Substitutions in a nanobody designed against acyl carrier protein

The target is a bacterial acyl carrier protein: MSSVESVKIEVFSQISQQLENSSLIVTDDMPLIGGGSVLDSMKLVGLCLALEDKATEIGFDFDWTSDAAMSRSRSMFRTAGSLAAEFISQMESKI

The starting nanobody, numbered sequentially along its chain, is: DVQLVESGGGLVQAGGSLRLSCAASGFTVSDYDMYWGRQAPGKGREWVSGIYYVGGITAYASSVKGRFTISRDNAKNTLYLQMNNLKPEDTALYYCARVTATDETFAAYWGQGTQVTVSS

All structures and binding effects described here are predicted by computation, not measured.

The first mutant carries E104Y and T105N in the nanobody's CDR3 loop, where Glu104 rests against target Arg74 and Thr105 hydrogen-bonds to target Ser73. Predicted affinity is essentially unchanged, so the starting design remains the parent, the design on which the next mutant is built. Tyr104 and Asn105 repeat the old contacts, which probably explains the tie.

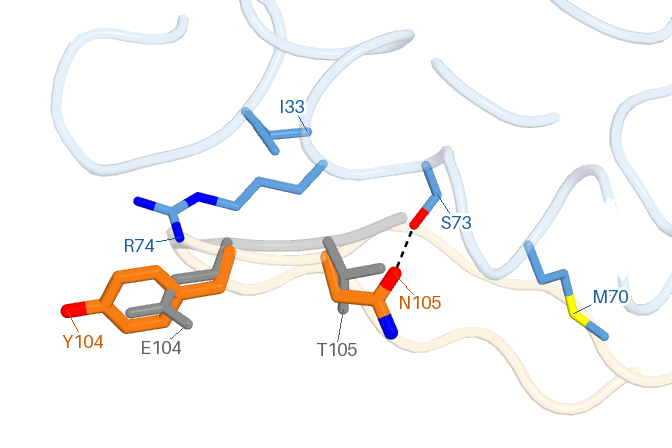
E104Y and T105N near target Ser73 and Arg74, with old side chains gray, new ones orange and target residues blue. Each close-up shows one of several predicted models, with close polar atoms joined by dashes; the text goes by what most predictions agree on, which may be fewer bonds.

Next come A101L, E104D and T105Y. In the parent, Ala101 touches target Ser41, while Glu104 and Thr105 meet target Arg74 and Ser73. This mutant comes out ahead in the prediction and becomes the parent. Leu101 reaches target Ile33, Asp40 and Leu44 as well as Ser41. Asp104 forms a salt bridge with target Arg74, and Tyr105 lies against target Ser73 while hydrogen-bonding to the backbone of Met70. More buried nonpolar surface and a better placed charge plausibly both help, though their shares cannot be separated.

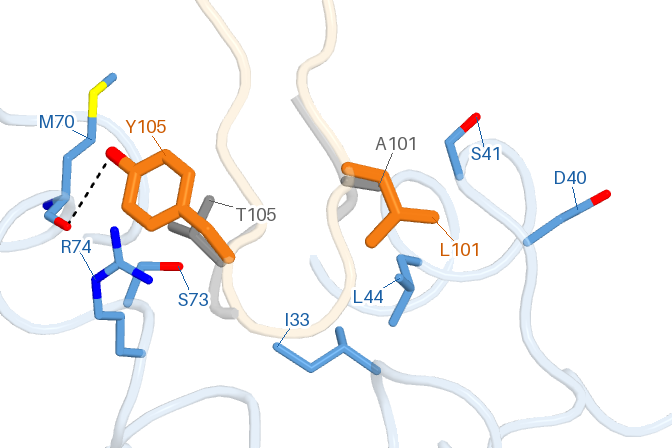
A101L and T105Y with target Ile33, Ser41, Leu44, Met70 and Ser73.

F106I and Y109F alter two CDR3 aromatics. Phe106 sits among target Leu44, Val45, Trp64 and Phe77, with a backbone hydrogen bond to Ser73, and Tyr109 touches target Met70. The pair is expected to reduce affinity and is dropped. Ile106 keeps only target Leu44 and Phe77, Phe109 finds no lasting partner, and the binder's Asp104 loses its salt bridge. Isoleucine may be too small to span this hydrophobic pocket.

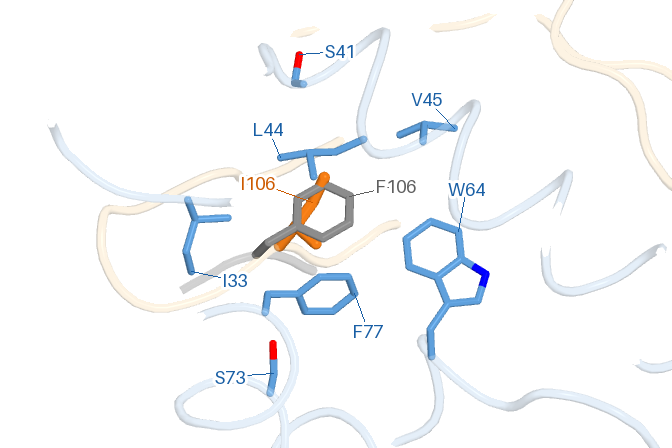
F106I among target Leu44, Val45, Trp64 and Phe77.

A107G and A108V replace neighboring alanines that touch target Met70 and Trp64, respectively. The mutant scores above the parent, and both substitutions are carried forward. Gly107 lets go of the target, while Val108 stays on target Trp64. Elsewhere, the binder's Asp33 settles against target Ser41, and its Tyr35 loses hydrogen bonds to target Ser41 and Met42. Valine may cover the tryptophan ring better, although glycine could also help by letting the loop adjust.

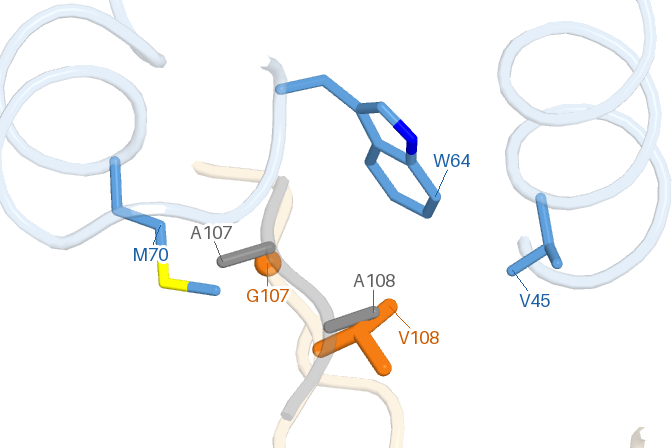
A107G and A108V beside target Val45, Trp64 and Met70.

D33N, Y35V and Y52T fall in CDR1 and CDR2. Asp33 hydrogen-bonds to target Ser41, Tyr35 covers target Met42 and Val45, and Tyr52 lies against target Met42 and hydrogen-bonds to Asp40. The prediction puts this mutant behind, and the parent stays. Asn33 preserves its hydrogen bond, but Val35 hardly reaches the target and Thr52 retains only target Met42. The smaller side chains probably fall short of surfaces that the tyrosines covered.

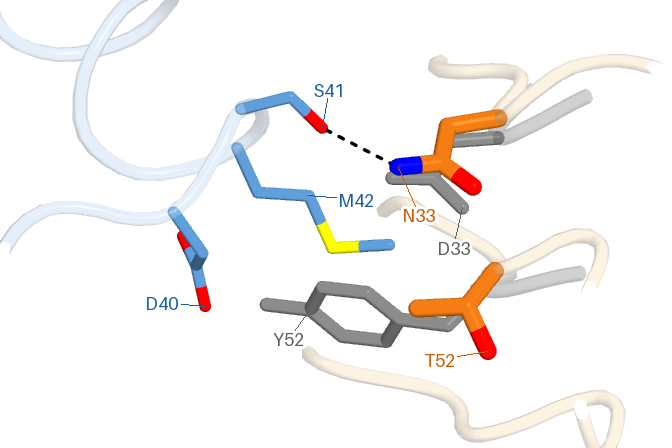
Y52T and D33N with target Asp40, Ser41 and Met42.

Consider L101I, D104E and V108A. Leu101 contacts target Ile33, Ser41 and Leu44, Asp104 pairs with target Arg74, and Val108 leans on target Trp64. Together these substitutions are expected to reduce affinity sharply, and none is kept. Each new residue has the same partners as before, so the contacts explain little, although the binder's Asp103 loses a backbone hydrogen bond to target Gly34. Even chemically conservative changes may spoil a close fit.

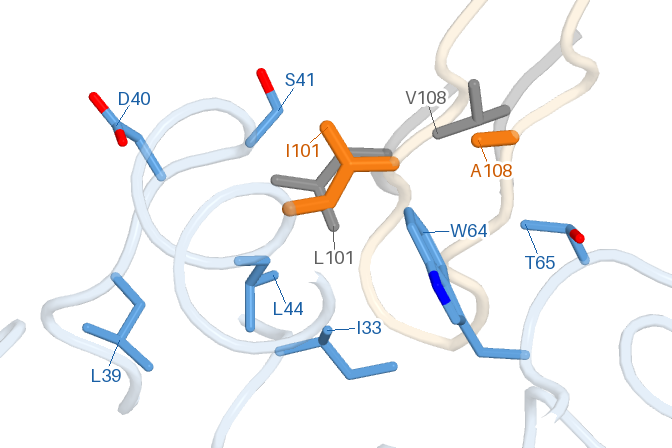
L101I and V108A with target Ile33, Ser41, Leu44 and Trp64.

Another mutant combines V29I, Y52P and V108A. Val29 has no stable target contact, Tyr52 engages target Asp40 and Met42, and Val108 touches target Trp64. It scores far below the parent and is discarded. Ile29 and Pro52 make no lasting contact, while Ala108 still meets target Trp64. Losing the tyrosine's ring and hydroxyl is a likely cost, and the smaller side chain at 108 may add to it.

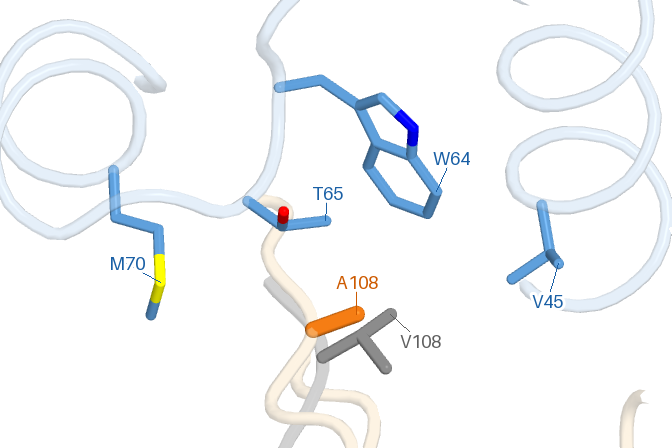
V108A near target Val45, Trp64, Thr65 and Met70.

V29F and Y53R change residues with no steady hold on the target, and they arrive with V108F, which enlarges the valine on target Trp64. This combination comes out far behind in the prediction, leaving the parent in place. Phe29 and Arg53 gain no partners, and Phe108 still touches the tryptophan. In the binder's framework, Arg45 loses its salt bridge to target Glu52, and Trp47 shifts from target Met42 to Leu49. A bulky ring at 108 may push the interface out of register.

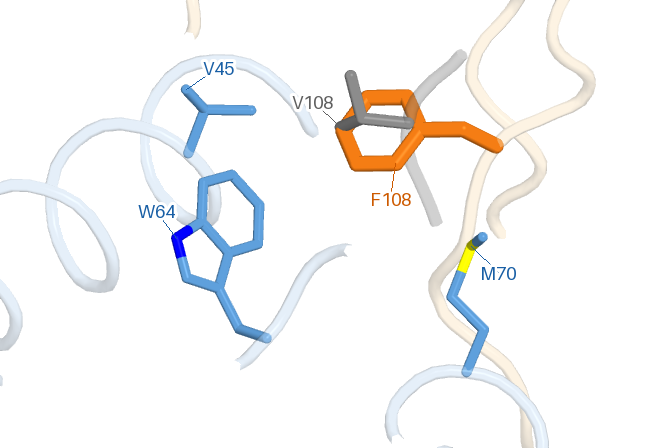
V108F beside target Val45, Trp64 and Met70.

Y35T and G50E shrink one side chain and add another. Tyr35 rests on target Met42 and Val45, whereas Gly50 only grazes that methionine. The mutant scores about level with the parent, which is retained. Thr35 loses touch with the target, but Glu50 contacts target Ser41 and Met42 and hydrogen-bonds to the serine. The gain at one position may offset the loss at the other.

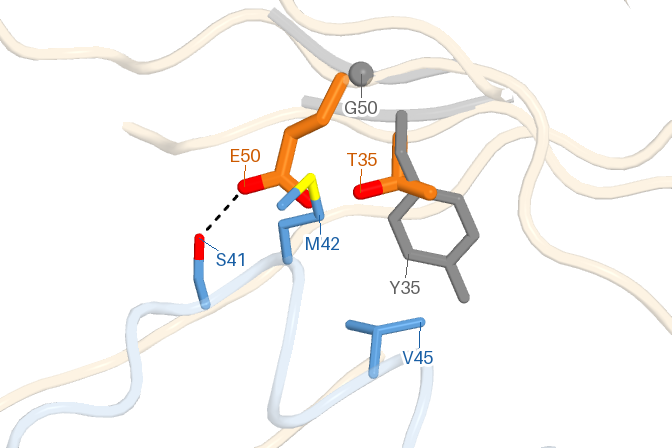
G50E and Y35T with target Ser41, Met42 and Val45.

V99S and F106L return to CDR3, where Val99 touches target Ser41 and Phe106 occupies the hydrophobic pocket. A large drop in affinity is predicted, so the parent stands. Ser99 hydrogen-bonds to target Ser41, and Leu106 keeps target Trp64 and Phe77 but loses Leu44 and Val45. Like isoleucine, leucine seems to fill only part of the pocket, and the new hydrogen bond apparently does not compensate.

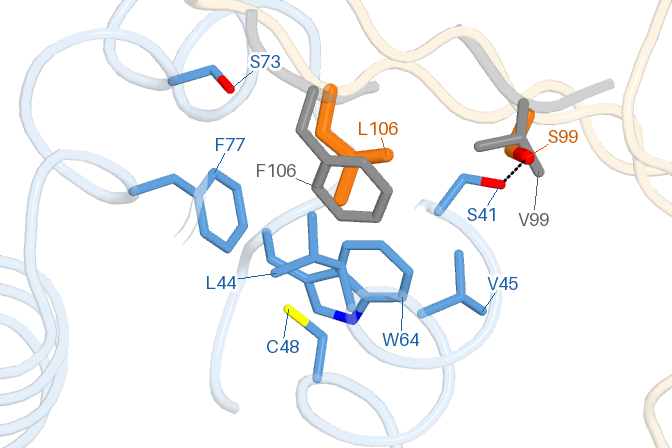
F106L and V99S with target Ser41, Leu44, Val45, Trp64 and Phe77.

Now take Y52F, D103N and F106Y. Tyr52 hydrogen-bonds to target Asp40, Asp103 shares a backbone hydrogen bond with target Gly34, and Phe106 sits in its pocket. The mutant scores far below the parent and is set aside. Both of those hydrogen bonds disappear. Tyr106 keeps most pocket contacts but trades packing against target Val45 for a hydrogen bond to its backbone. The lost bonds and the cost of burying a hydroxyl among nonpolar side chains could all contribute.

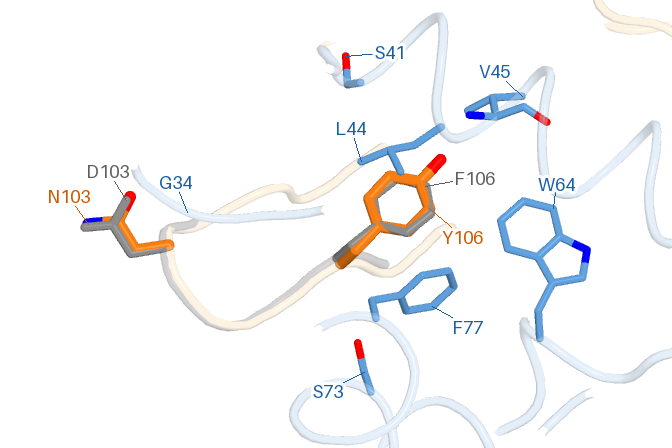
F106Y and D103N with target Gly34, Leu44, Val45, Trp64 and Phe77.

D103N and F106Y appear again, at target Gly34 and the pocket, this time with Y35M, which replaces the tyrosine on target Met42 and Val45. The mutant comes out behind in the prediction and is not kept. Met35 holds only target Val45, Asn103 again lacks the backbone bond, and Tyr106 hydrogen-bonds to the backbone of target Ser41 and Val45. The loss is milder than in the preceding mutant, which hints that the hydroxyl of binder Tyr52 matters, though the two mutants also differ at position 35.

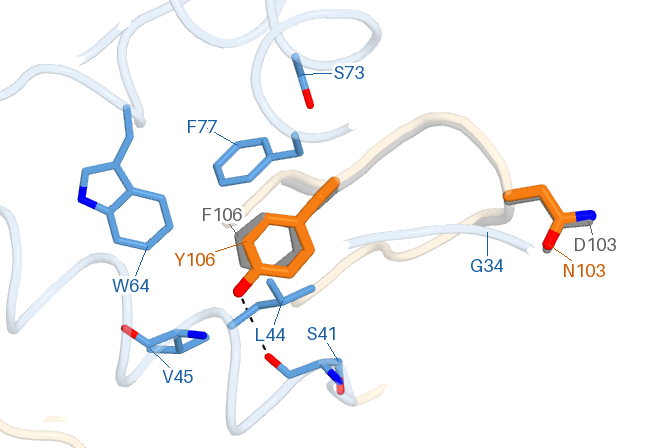
F106Y and D103N near target Gly34, Ser41, Val45 and Trp64.

Y105T and V108A restore two starting residues, replacing the tyrosine on target Met70 and Ser73 and the valine on target Trp64. They are expected to reduce affinity greatly, and the parent is unchanged. Thr105 only brushes target Ile33 and Ser73, while Ala108 stays on the tryptophan. Less buried surface is a plausible cause. Every mutant containing V108A has fallen far behind, but always in the company of other substitutions.

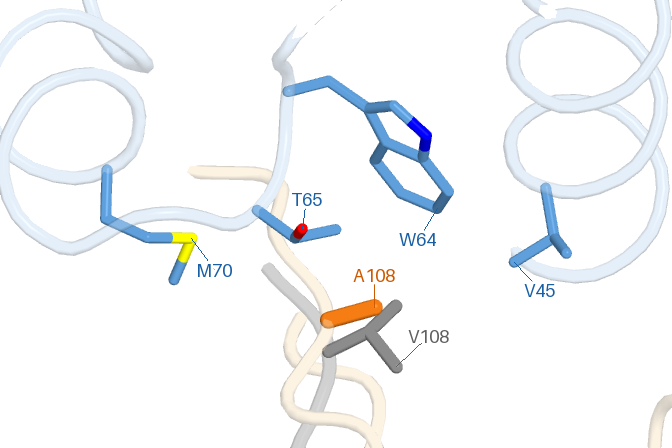
V108A with target Trp64 and nearby Val45, Thr65 and Met70.

Y52F, L101Y and D103S affect the tyrosine bonded to target Asp40, the leucine on target Ile33, Ser41 and Leu44, and the aspartate at target Gly34. The prediction places this mutant far behind, so it is dropped. Tyr101 keeps the leucine's partners and adds target Asp40 and a hydrogen bond to the backbone of Leu39. However, Phe52 loses its hold on target Asp40, and Ser103 scarcely meets the target. Those losses may outweigh the additions, or the larger ring at 101 may itself fit poorly.

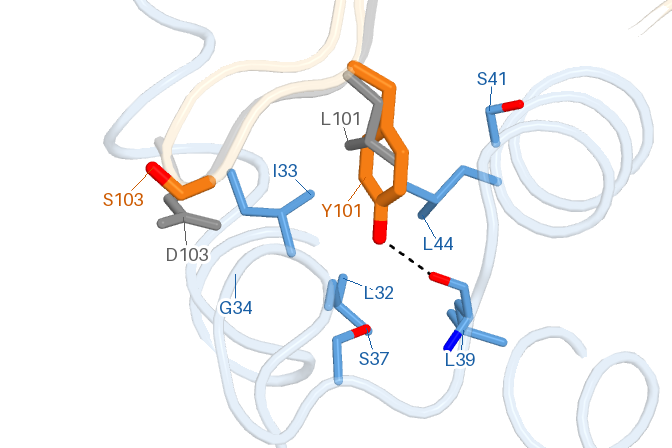
L101Y and D103S with target Ile33, Gly34, Leu39, Ser41 and Leu44.

G50L and D104S replace the glycine that grazes target Met42 and the aspartate paired with target Arg74. This mutant scores below the parent and is not carried forward. Leu50 now lies against target Met42, but the binder's Tyr52 loses its packing there, and Ser104 cannot form the salt bridge. The missing charge pair is a likely cost, and the leucine may merely displace an existing contact.

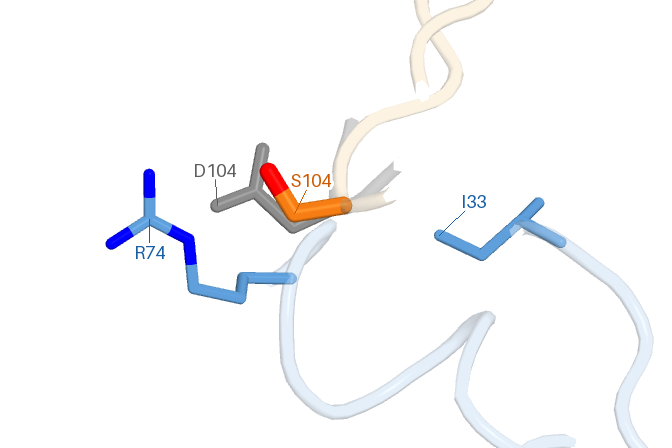
D104S beside target Ile33 and Arg74.

M34L, I51V and F106S change two residues that only skim target Met42, along with the phenylalanine in the pocket. The set is expected to reduce affinity steeply, and the parent is retained. Leu34 and Val51 offer little or no contact. Ser106 hydrogen-bonds to target Ser73 but gives up all the ring's hydrophobic contacts, and the binder's Leu101 shifts from target Ile33 and Ser41 toward Phe77. Removing the ring from the pocket is the most likely cause.

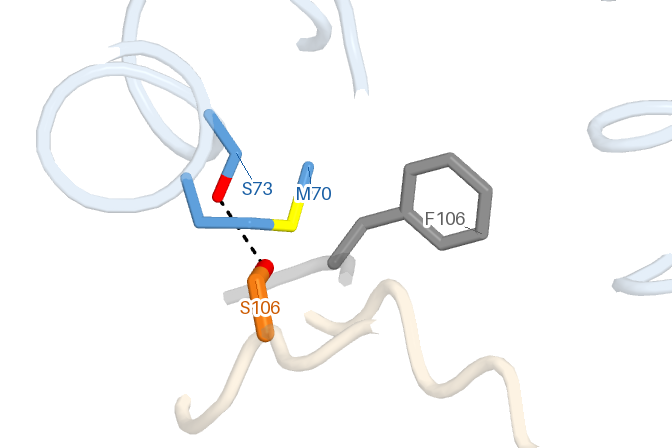
F106S near target Met70 and Ser73, with the old binder laid onto the new pose.

The best design overall is therefore the parent carrying A101L, E104D, T105Y, A107G and A108V. It scores far above the starting nanobody, and its interface is predicted with moderate confidence.

Its sequence is: DVQLVESGGGLVQAGGSLRLSCAASGFTVSDYDMYWGRQAPGKGREWVSGIYYVGGITAYASSVKGRFTISRDNAKNTLYLQMNNLKPEDTALYYCARVTLTDDYFGVYWGQGTQVTVSS

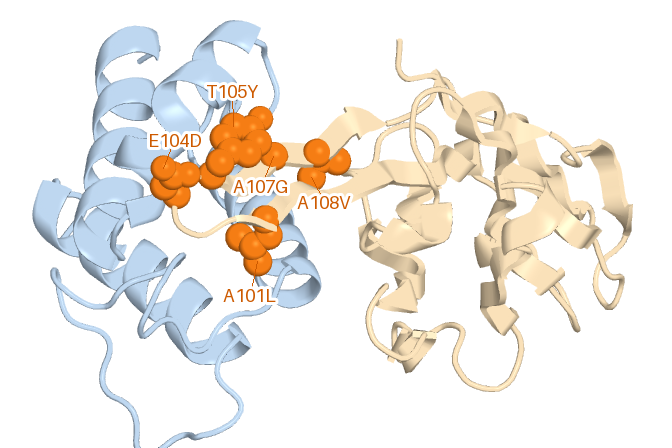
The final complex, with the target pale blue, the binder pale orange and the side chains that differ from the start as orange spheres.

The predictions favor a binder whose CDR3 fits the target's hydrophobic surface closely. That means phenylalanine at 106 among target Leu44, Val45, Trp64 and Phe77, leucine at 101 against target Ile33 and Leu44, and a medium-sized nonpolar residue, valine, at 108 on target Trp64. Around this core they favor tyrosine at 105 over target Met70 and Ser73, aspartate at 104 opposite target Arg74, and Asp103 with its backbone bonded to target Gly34. Outside CDR3, the favored design keeps Tyr52 on target Asp40 and Met42, Asp33 on target Ser41, and Arg45 paired with target Glu52. Tyr35 covers target Met42 and Val45, though threonine there together with glutamate at 50 does about as well.

The predictions argue against aliphatic or hydroxyl-bearing residues at binder position 106, alanine or a large ring at 108, and removing the hydroxyl at 52 or the charge at 103 or 104. Because every mutant carries several substitutions, these preferences are inferred from combinations. Taken together, they favor side chains of fitting size and shape over ones that simply add contacts or hydrogen bonds.